The binder covers a surface of 6,7-dimethyl-8-ribityllumazine synthase from Propionibacterium australiense that is formed by two helices, both bearing acidic side chains, and an adjoining loop. Every structure and every effect on binding described here is computed rather than measured.

Target sequence: MAETGDAPANAIEPTTLTAQAGRRGDGSPVSVAIVAASWYAEIMDGLIAGATRACADAAITPDVIRVPGSFELPLGAQAALRDHDAVIALGVVVRGGTPHFDYVCDAATAGLTRVSLDSGKPVGFGLLTCENADQAWDRAGLPGSAKDHGYEATAAALRMVAVTEGRG

Starting binder, an 88-residue minibinder: MKEEQLKYLKALLKELKENPDAKITKKDIREFYRQFRELVLKLMSTGEPYVTKDGGVFYVKREERDKKKDYKDQIIYLLEQLIKLLEQ

Predicted structure:
């Protein structure tokens, strides 16, 4: 369903970020922490690699902080935002046929939103919430994946740094 | 073990190049990654990954990107790079 209407092409296209994307309005570098959950290690490999590459394209060396699972992403992001301009929250939740899936997704999503709004700082939303591991794999920027969600979440967060500064 | 992995990868590469009807699915690639996770991670860390305009993720050197548009060509390239890493 690509572009059946006139939707803007500014969606996170696979256009390589440049070093300017990693600069604050005063020219100083944006500081980024990647906060990454640990479940589904193979899929997390792709999310982290994509976020790291987006940072590298923007001339940023991110800190990488690991947390146990997606439930811990909000507190990890909150802690990291004390010392960083932006956080990229990465995690994988796969439906196992239990209500825990919905609770974890809701808690992580609401928590990350709250952390971002309370701090006034961007939190890149790299949480994959999927029906099965194959769907998560397909979005995680691994060989053969259709999408690179770790990269995309990072690009969006860096854009929000400029937006929150009024770009001006 | 390194020798056995190398023999396996070379045999797979030969089969893919010599059989025009060989089919490789996304599931095959995921199982391949699981078998060779360490090698694939090393490739991903080389600083050469990129996402194409079509949204596919490739770990292809910049100068080779126009040559590896076909899904099968991409897998052949992956195997060749993994073999090179093992031979180092």
């Amino acid at each position: 369903m690509a572009e059946t209407g006139d939707a803007p092409a500014n969606a996170i296209e696979p256009t390589t970020l440049t070093a300017q994307a990693g600069r604050r309005g005063d020219g100083s570098p944006v500081s980024v922490a990647i906060v990454a959950a640990s479940w589904y290690a193979e899929i997390m490999d792709g999310l982290i690699a994509g976020a790291t590459r987006a940072c590298a394209d923007a001339a940023i060396t991110p800190d990488v902080i690991r947390v146990p699972g997606s439930f811990e992403l909000p507190l990890g992001a909150q802690a990291a935002l004390r010392d960083h301009d932006a956080v990229i929250a990465l995690g994988v939740v796969v439906r196992g046929g239990t209500p825990h899936f919905d609770y974890v997704c809701d808690a992580a999503t609401a928590g990350l939103t709250r952390v971002s709004l309370d701090s006034g700082k961007p939190v890149g939303f790299g949480l994959l919430t999927c029906e099965n591991a194959d769907q998560a794999w397909d979005r995680a920027g691994l060989p053969g994946s259709a999408k690179d969600h770790g990269y995309e979440a990072t690009a969006a967060a860096l854009r929000m740094v400029a937006v929150t500064e009024g770009r001006g | 073990m390194k020798e056995e992995q190398l023999k396996y990868l070379k045999a797979l590469l030969k089969e893919l190049k010599e059989n025009p009807d060989a089919k490789i699915t996304k599931k095959d690639i995921r199982e391949f990654y699981r078998q060779f996770r360490e090698l694939v991670l090393k490739l991903m860390s080389t600083g050469e990954p990129y996402v194409t305009k079509d949204g596919g993720v490739f770990y292809v050197k910049r100068e080779e990107r126009d040559k590896k548009k076909d899904y099968k060509d991409q897998i052949i390239y992956l195997l060749e790079q993994l073999i090179k890493l093992l031979e180092q």

One target helix presents E42, D45 and R53, the other D134, W137 and D138, and the loop runs from G141 to D148. The binder meets them mainly with its second and third helices and two strands. Each variant is made from, and compared with, the best design so far.

## Variant 1: K7A

K7, in the binder's first helix, has no steady contact with the target. Predicted affinity is essentially unchanged with alanine, which likewise makes none, and the starting design is retained.

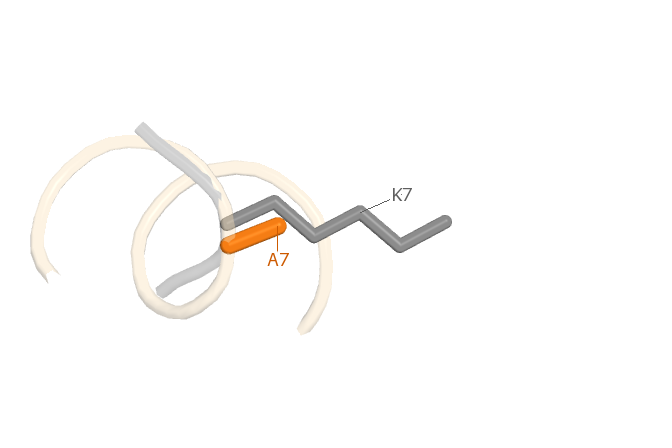
K7A is overlaid on the new pose, old side chain gray and new orange, with no target residue (blue in the close-ups) near enough to draw. Throughout, dashed lines are the polar contacts of just the one model drawn; the description keeps to bonds found in a majority of the models.

## Variant 2: R30E/L41E/V57E/Y71K

Binder R30 rests on target D134 and W137, and L41 on target D45. V57 touches target G141 and hydrogen-bonds to S145, backbone to backbone, while Y71 grazes target G144. The result is a large predicted loss, with no reliable pose. Glutamates beside target aspartates probably cause repulsion, though the mutations are not separated here.

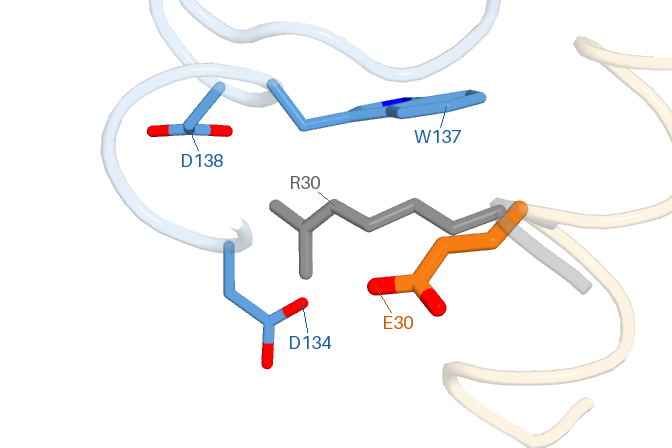
R30E is laid onto the earlier pose beside target D134, W137 and D138.

## Variant 3: R30N/Y33W/L41I/Y59H

Along with R30 and L41, this variant replaces two binder tyrosines. Y33 lies against target E42, W137 and L142 and hydrogen-bonds to D45; Y59 touches target P143 and hydrogen-bonds to the G141 backbone. Predicted affinity falls sharply, and the binder cannot be placed with confidence. Losing both hydroxyl groups may contribute, but no single mutation can be blamed.

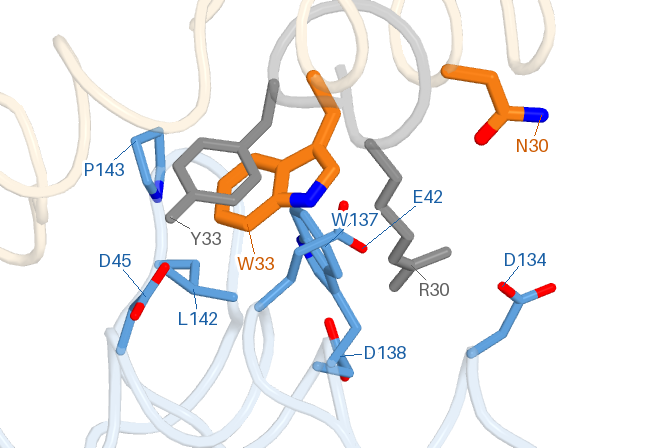
Y33W and R30N are laid onto the earlier pose near target E42, D45, D134, W137 and L142.

## Variant 4: G55T

G55, in the binder's second strand, only brushes target S145, A146 and K147. Threonine leaves predicted affinity about level and is not adopted. The pose shifts and T55 finds no lasting contact, suggesting that the glycine's light contacts matter little.

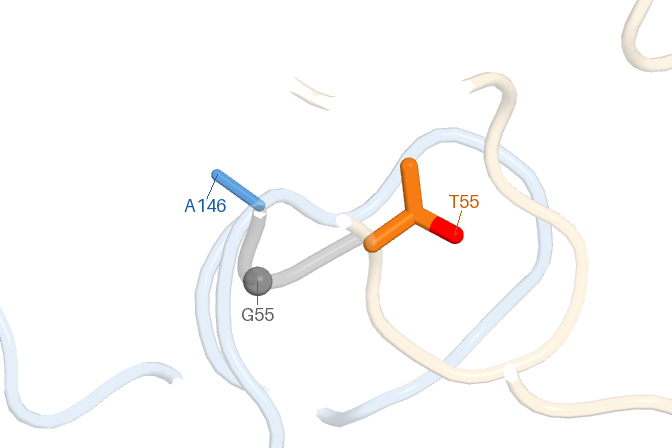
G55T is shown with target A146.

## Variant 5: L41E

L41, in the binder's third helix, lies against target D45. Changing it alone gives a large predicted loss and leaves the pose undetermined. Glutamate would put one carboxylate beside another while removing a nonpolar contact, which could also account for the result of variant 2.

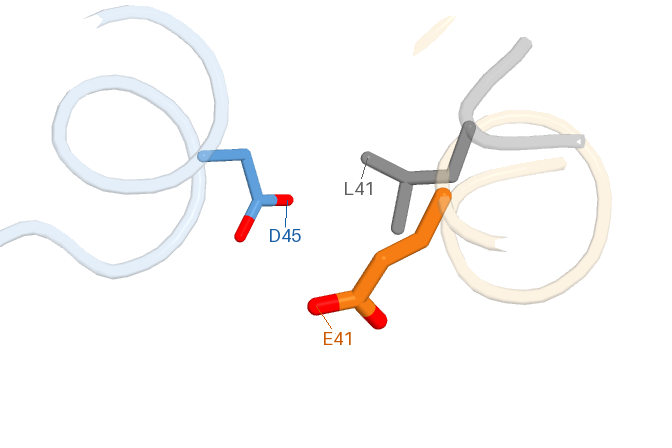
L41E is shown with target D45.

## Variant 6: R30Y/R37S/Y50E/L78M

Binder R30 contacts target D134 and W137, R37 forms a salt bridge with target D45, and L78 touches target P143; Y50 has no steady partner. Predicted affinity drops steeply, and no dependable pose emerges. Removing arginines from an acidic interface is a plausible cause, though it is not isolated.

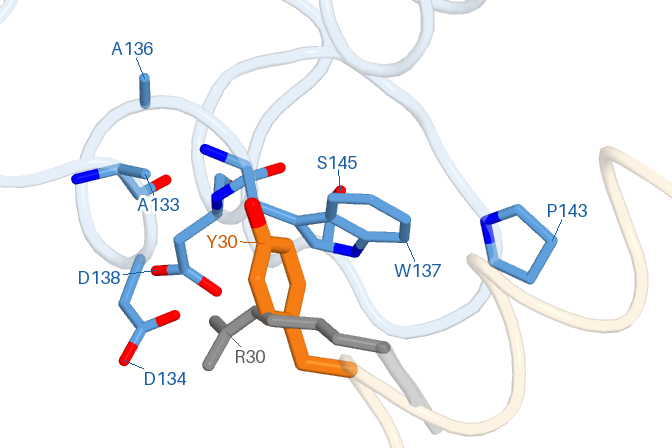
R30Y is laid onto the earlier pose among target residues including D134, W137 and D138.

## Variant 7: R30F

Here R30, the second-helix residue on target D134 and W137, is changed alone. Predicted affinity falls, and the pose is uncertain. Arginine can lay its flat, charged end against tryptophan while complementing nearby aspartates; phenylalanine offers a flat face without the charge, which probably suits this site less well.

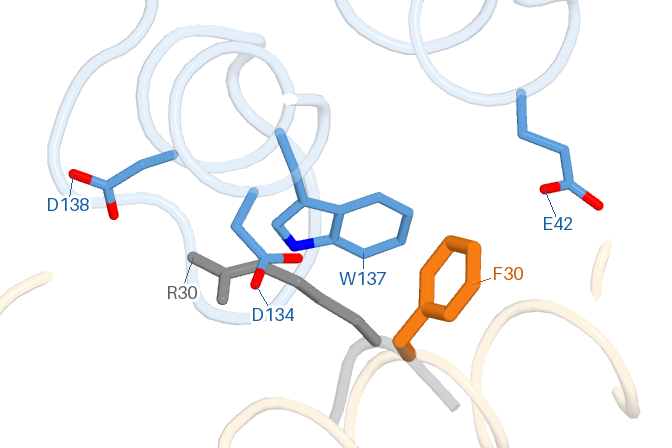
R30F is shown with target E42, D134, W137 and D138.

## Variant 8: S45L/V51K

Binder S45, in the third helix, has no steady contact, and V51, in the first strand, grazes target R53 and D148. The pair brings a predicted gain and is carried forward. In a shifted pose, L45 reaches target A49 and T52, binder Y33 gains target P143, and K51 has no steady partner. Leucine's added nonpolar contact is a likely contributor, although it is not tested alone.

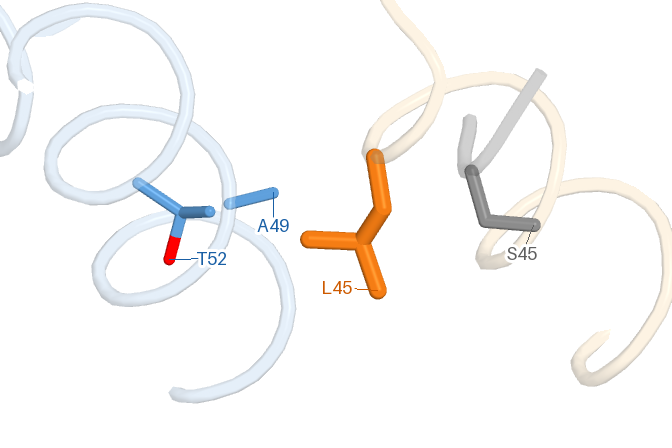
S45L is shown with target A49 and T52.

## Variant 9: Y50V/V57I

In the shifted pose, neither of the binder's strand residues Y50 and V57 holds a steady contact. Predicted affinity rises markedly, making this the best design so far.

The pose moves again. V50 stays free of the target, but I57 forms backbone hydrogen bonds with target G144 and S145 and lies along S145 to D148. Binder K51 now hydrogen-bonds to the target A146 backbone, P49 meets target R53, and F58 meets target P143, while I29 and Y33 release target G144 and P143, respectively. Isoleucine favors strand geometry and is larger than valine, so it may seat the strand better against the loop, although Y50V could share the credit.

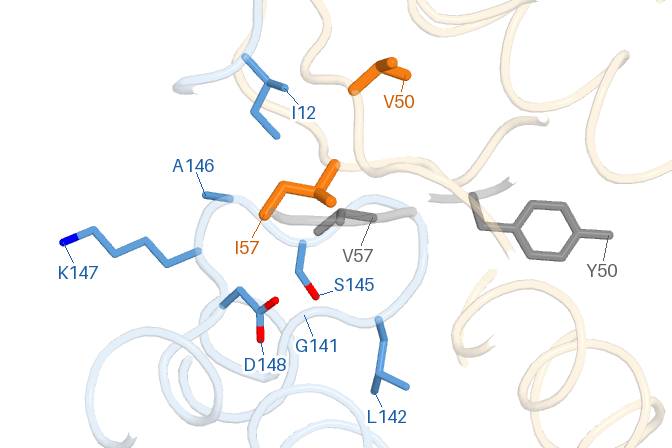
V57I and Y50V are shown with target residues including G141, L142 and S145 to D148.

## Variant 10: E48P/L79V

Binder E48, in the first strand, and L79, in the fourth helix, lack steady target contacts. Their replacement yields a predicted loss and is discarded. Neither new residue engages the target, but the pose shifts: despite some new helix contacts, binder P49 leaves target R53, and K51 and I57 lose their hydrogen bonds to target A146 and G144, respectively. Proline may distort the strand.

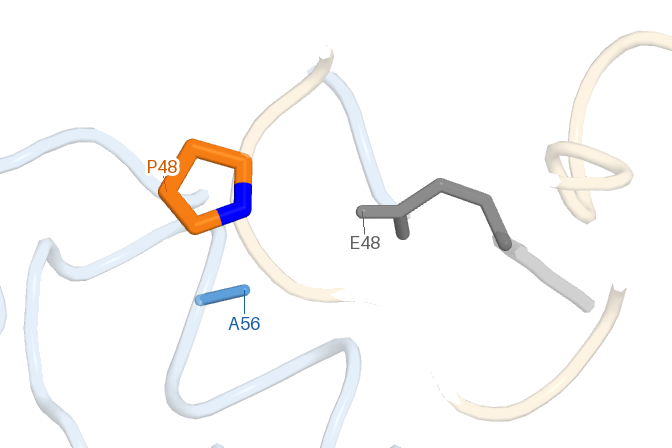
E48P is shown near target A56, with the old binder laid onto the new pose.

## Variant 11: K27E/V40I

Binder K27 has no steady partner, whereas V40 sits on target P143. Predicted affinity falls, so the pair is set aside. E27 makes no steady contact and I40 only skims P143. Binder R62 gains a salt bridge with target D57, but K51, I57 and F58 each lose contact with part of the target loop, which may explain the result.

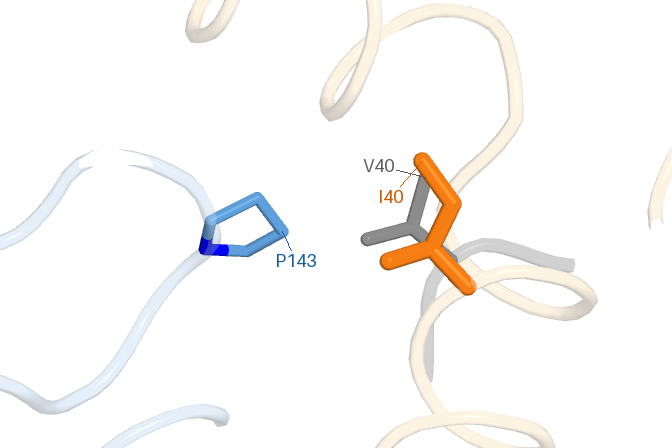
V40I is shown with target P143.

## Variant 12: K7A/E64D

Neither K7 nor the binder loop residue E64 touches the target steadily. The combination produces a predicted loss and is dropped. Both replacements remain out of contact, yet binder I57 loses target D148 and F58 loses target G144. K7A was neutral in the starting design, which points tentatively to an indirect effect of E64D.

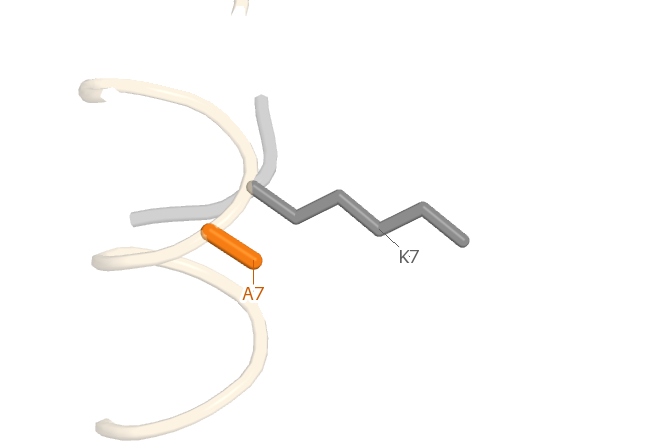
K7A is shown with no target residue close enough to draw.

## Variant 13: K27E/V40I/G47Q/L82V

The mutations of variant 11 are joined by changes at binder G47, a loop residue that grazes target R53, and L82, which has no steady contact. This time predicted affinity rises, and the whole set is kept. I40 rests on target P143, Q47 and V82 have no steady partners, and E27 sits near the like charge of target D134. The contacts do not explain the gain, though the contrast with variant 11 implicates G47Q, L82V or both.

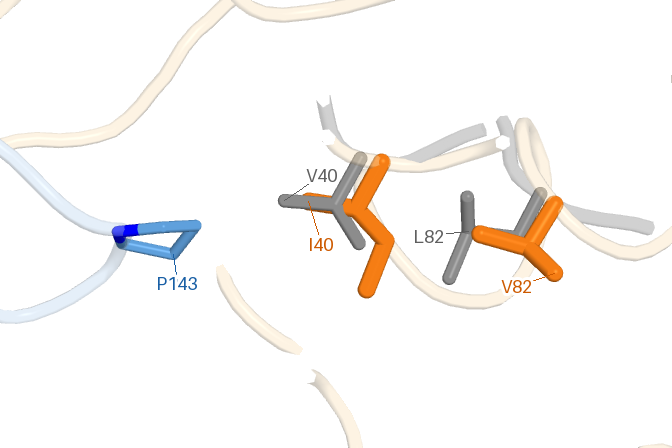
V40I and L82V are shown with target P143.

## Variant 14: L41K/F58Y

Binder L41 lies on target D45, and F58 on target P143 and G144. A large predicted loss follows, and neither mutation is kept. K41 forms a salt bridge with D45 and binder M44 gains target A49, but Y58 loses its hold on the loop. The added hydroxyl may fit poorly there, or position 41 may need leucine's nonpolar shape more than a complementary charge.

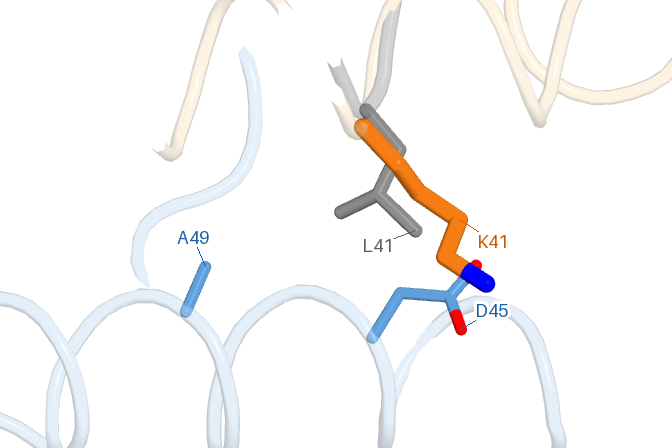
L41K is shown with target D45 and A49.

## Variant 15: L78M

L78, in the binder's fourth helix, contacts target P143. Methionine gives a predicted gain and becomes part of the best design so far. M78 keeps that contact, while binder R34 gains a salt bridge with target E42 and R37 comes to rest against the same residue. The flexible, unbranched side chain may let the helices settle more closely, a benefit that other mutations could have masked in variant 6.

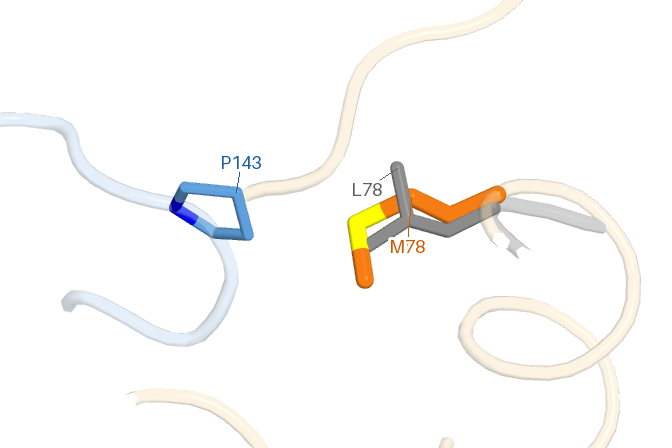
L78M is shown with target P143.

## Variant 16: D28E/K51V/R62P/L79I

Of these binder residues, only K51 has a steady contact, its hydrogen bond to the target A146 backbone. Predicted affinity declines, and the variant is not retained. None of the replacements engages the target, although binder L45 gains target T52 and Y71 gains target G144. The lost hydrogen bond is a plausible cause, but the new proline could also disturb the binder.

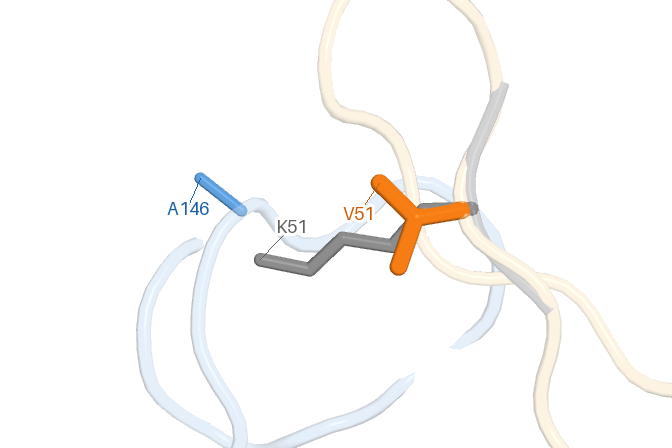
K51V is shown with target A146.

## Variant 17: R30L/I57L

Binder R30 now has a salt bridge with target D134 as well as its contact with W137, and I57 runs along the target loop. The predicted loss is large, and both original residues stay. L30 retains only W137, and binder R37 leaves target E42. L57 keeps the backbone hydrogen bonds, trading target A146 for G141. Losing the arginine is the likelier cause, consistent with variant 7, though I57L may contribute.

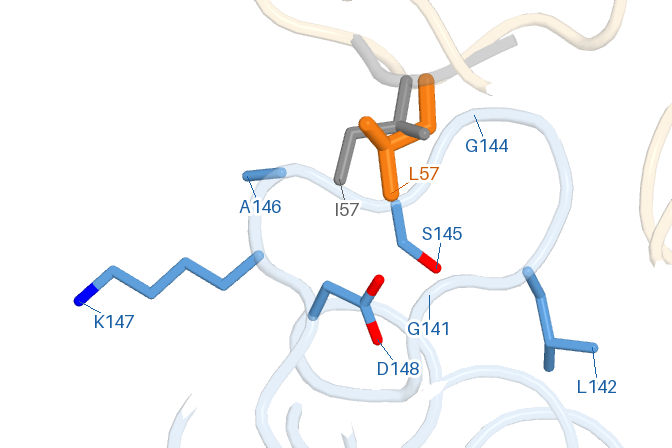
I57L is shown with target G141, L142 and G144 to D148.

## Variant 18: R34E/L41S/L45E/G56A

Binder R34 forms a salt bridge with target E42, L41 and L45 rest on target D45 and A49, respectively, and G56 brushes target G144 and S145. Predicted affinity falls, and the mutations are discarded. E34 faces E42 with a like charge, S41 scarcely reaches D45, and E45 loses A49, while A56 settles against G144. Binder R30, Y33 and M44 also lose contacts. Repulsion and reduced nonpolar contact probably combine.

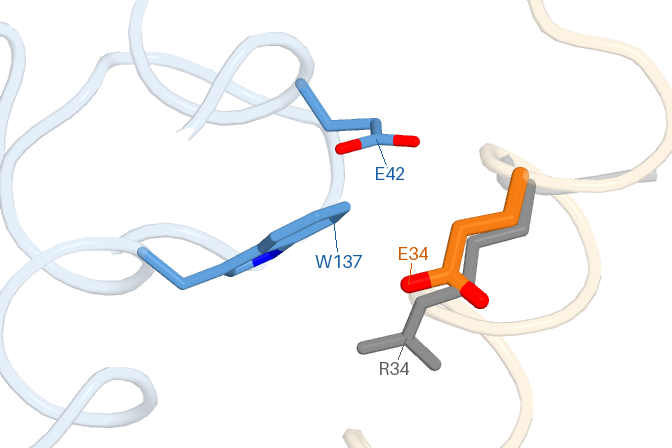
R34E is shown with target E42 and W137.

## What the target favors

The best design overall is variant 15, which carries K27E/V40I/S45L/G47Q/Y50V/V51K/V57I/L78M/L82V. Its interface is modelled with confidence, and its predicted affinity is far above that of the starting design.

Final binder: MKEEQLKYLKALLKELKENPDAKITKEDIREFYRQFRELILKLMLTQEPVKTKDGGIFYVKREERDKKKDYKDQIIYMLEQVIKLLEQ

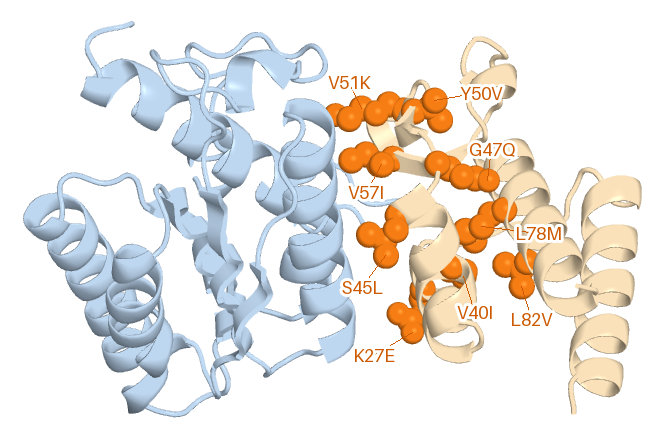
The final complex is shown with the target pale blue, the binder pale orange and the side chains that differ from the start as orange spheres.

Against the acidic helices, the predictions favor positive charge: binder K26 at target D138, R30 at D134 and W137, R34 at E42, and R37 at D45. Of these, only R30 is tested alone. Binder Y33 adds an aromatic ring and a hydrogen bond to target D45, while leucines at 41 and 45 cover target D45 and A49.

At the loop, the predictions favor nonpolar side chains around target P143, supplied by binder I29, I40, M44, F58 and M78. They also favor a strand held against the loop backbone, with isoleucine at 57 and hydrogen-bond donors at 51 and 59.

The changes to avoid, by these predictions, are replacing R30 or L41, especially with glutamate, and probably introducing an acid opposite target E42 or anything that loosens the strand from the loop. A new salt bridge does not guarantee a predicted gain, and positions without target contacts can still influence how the binder sits.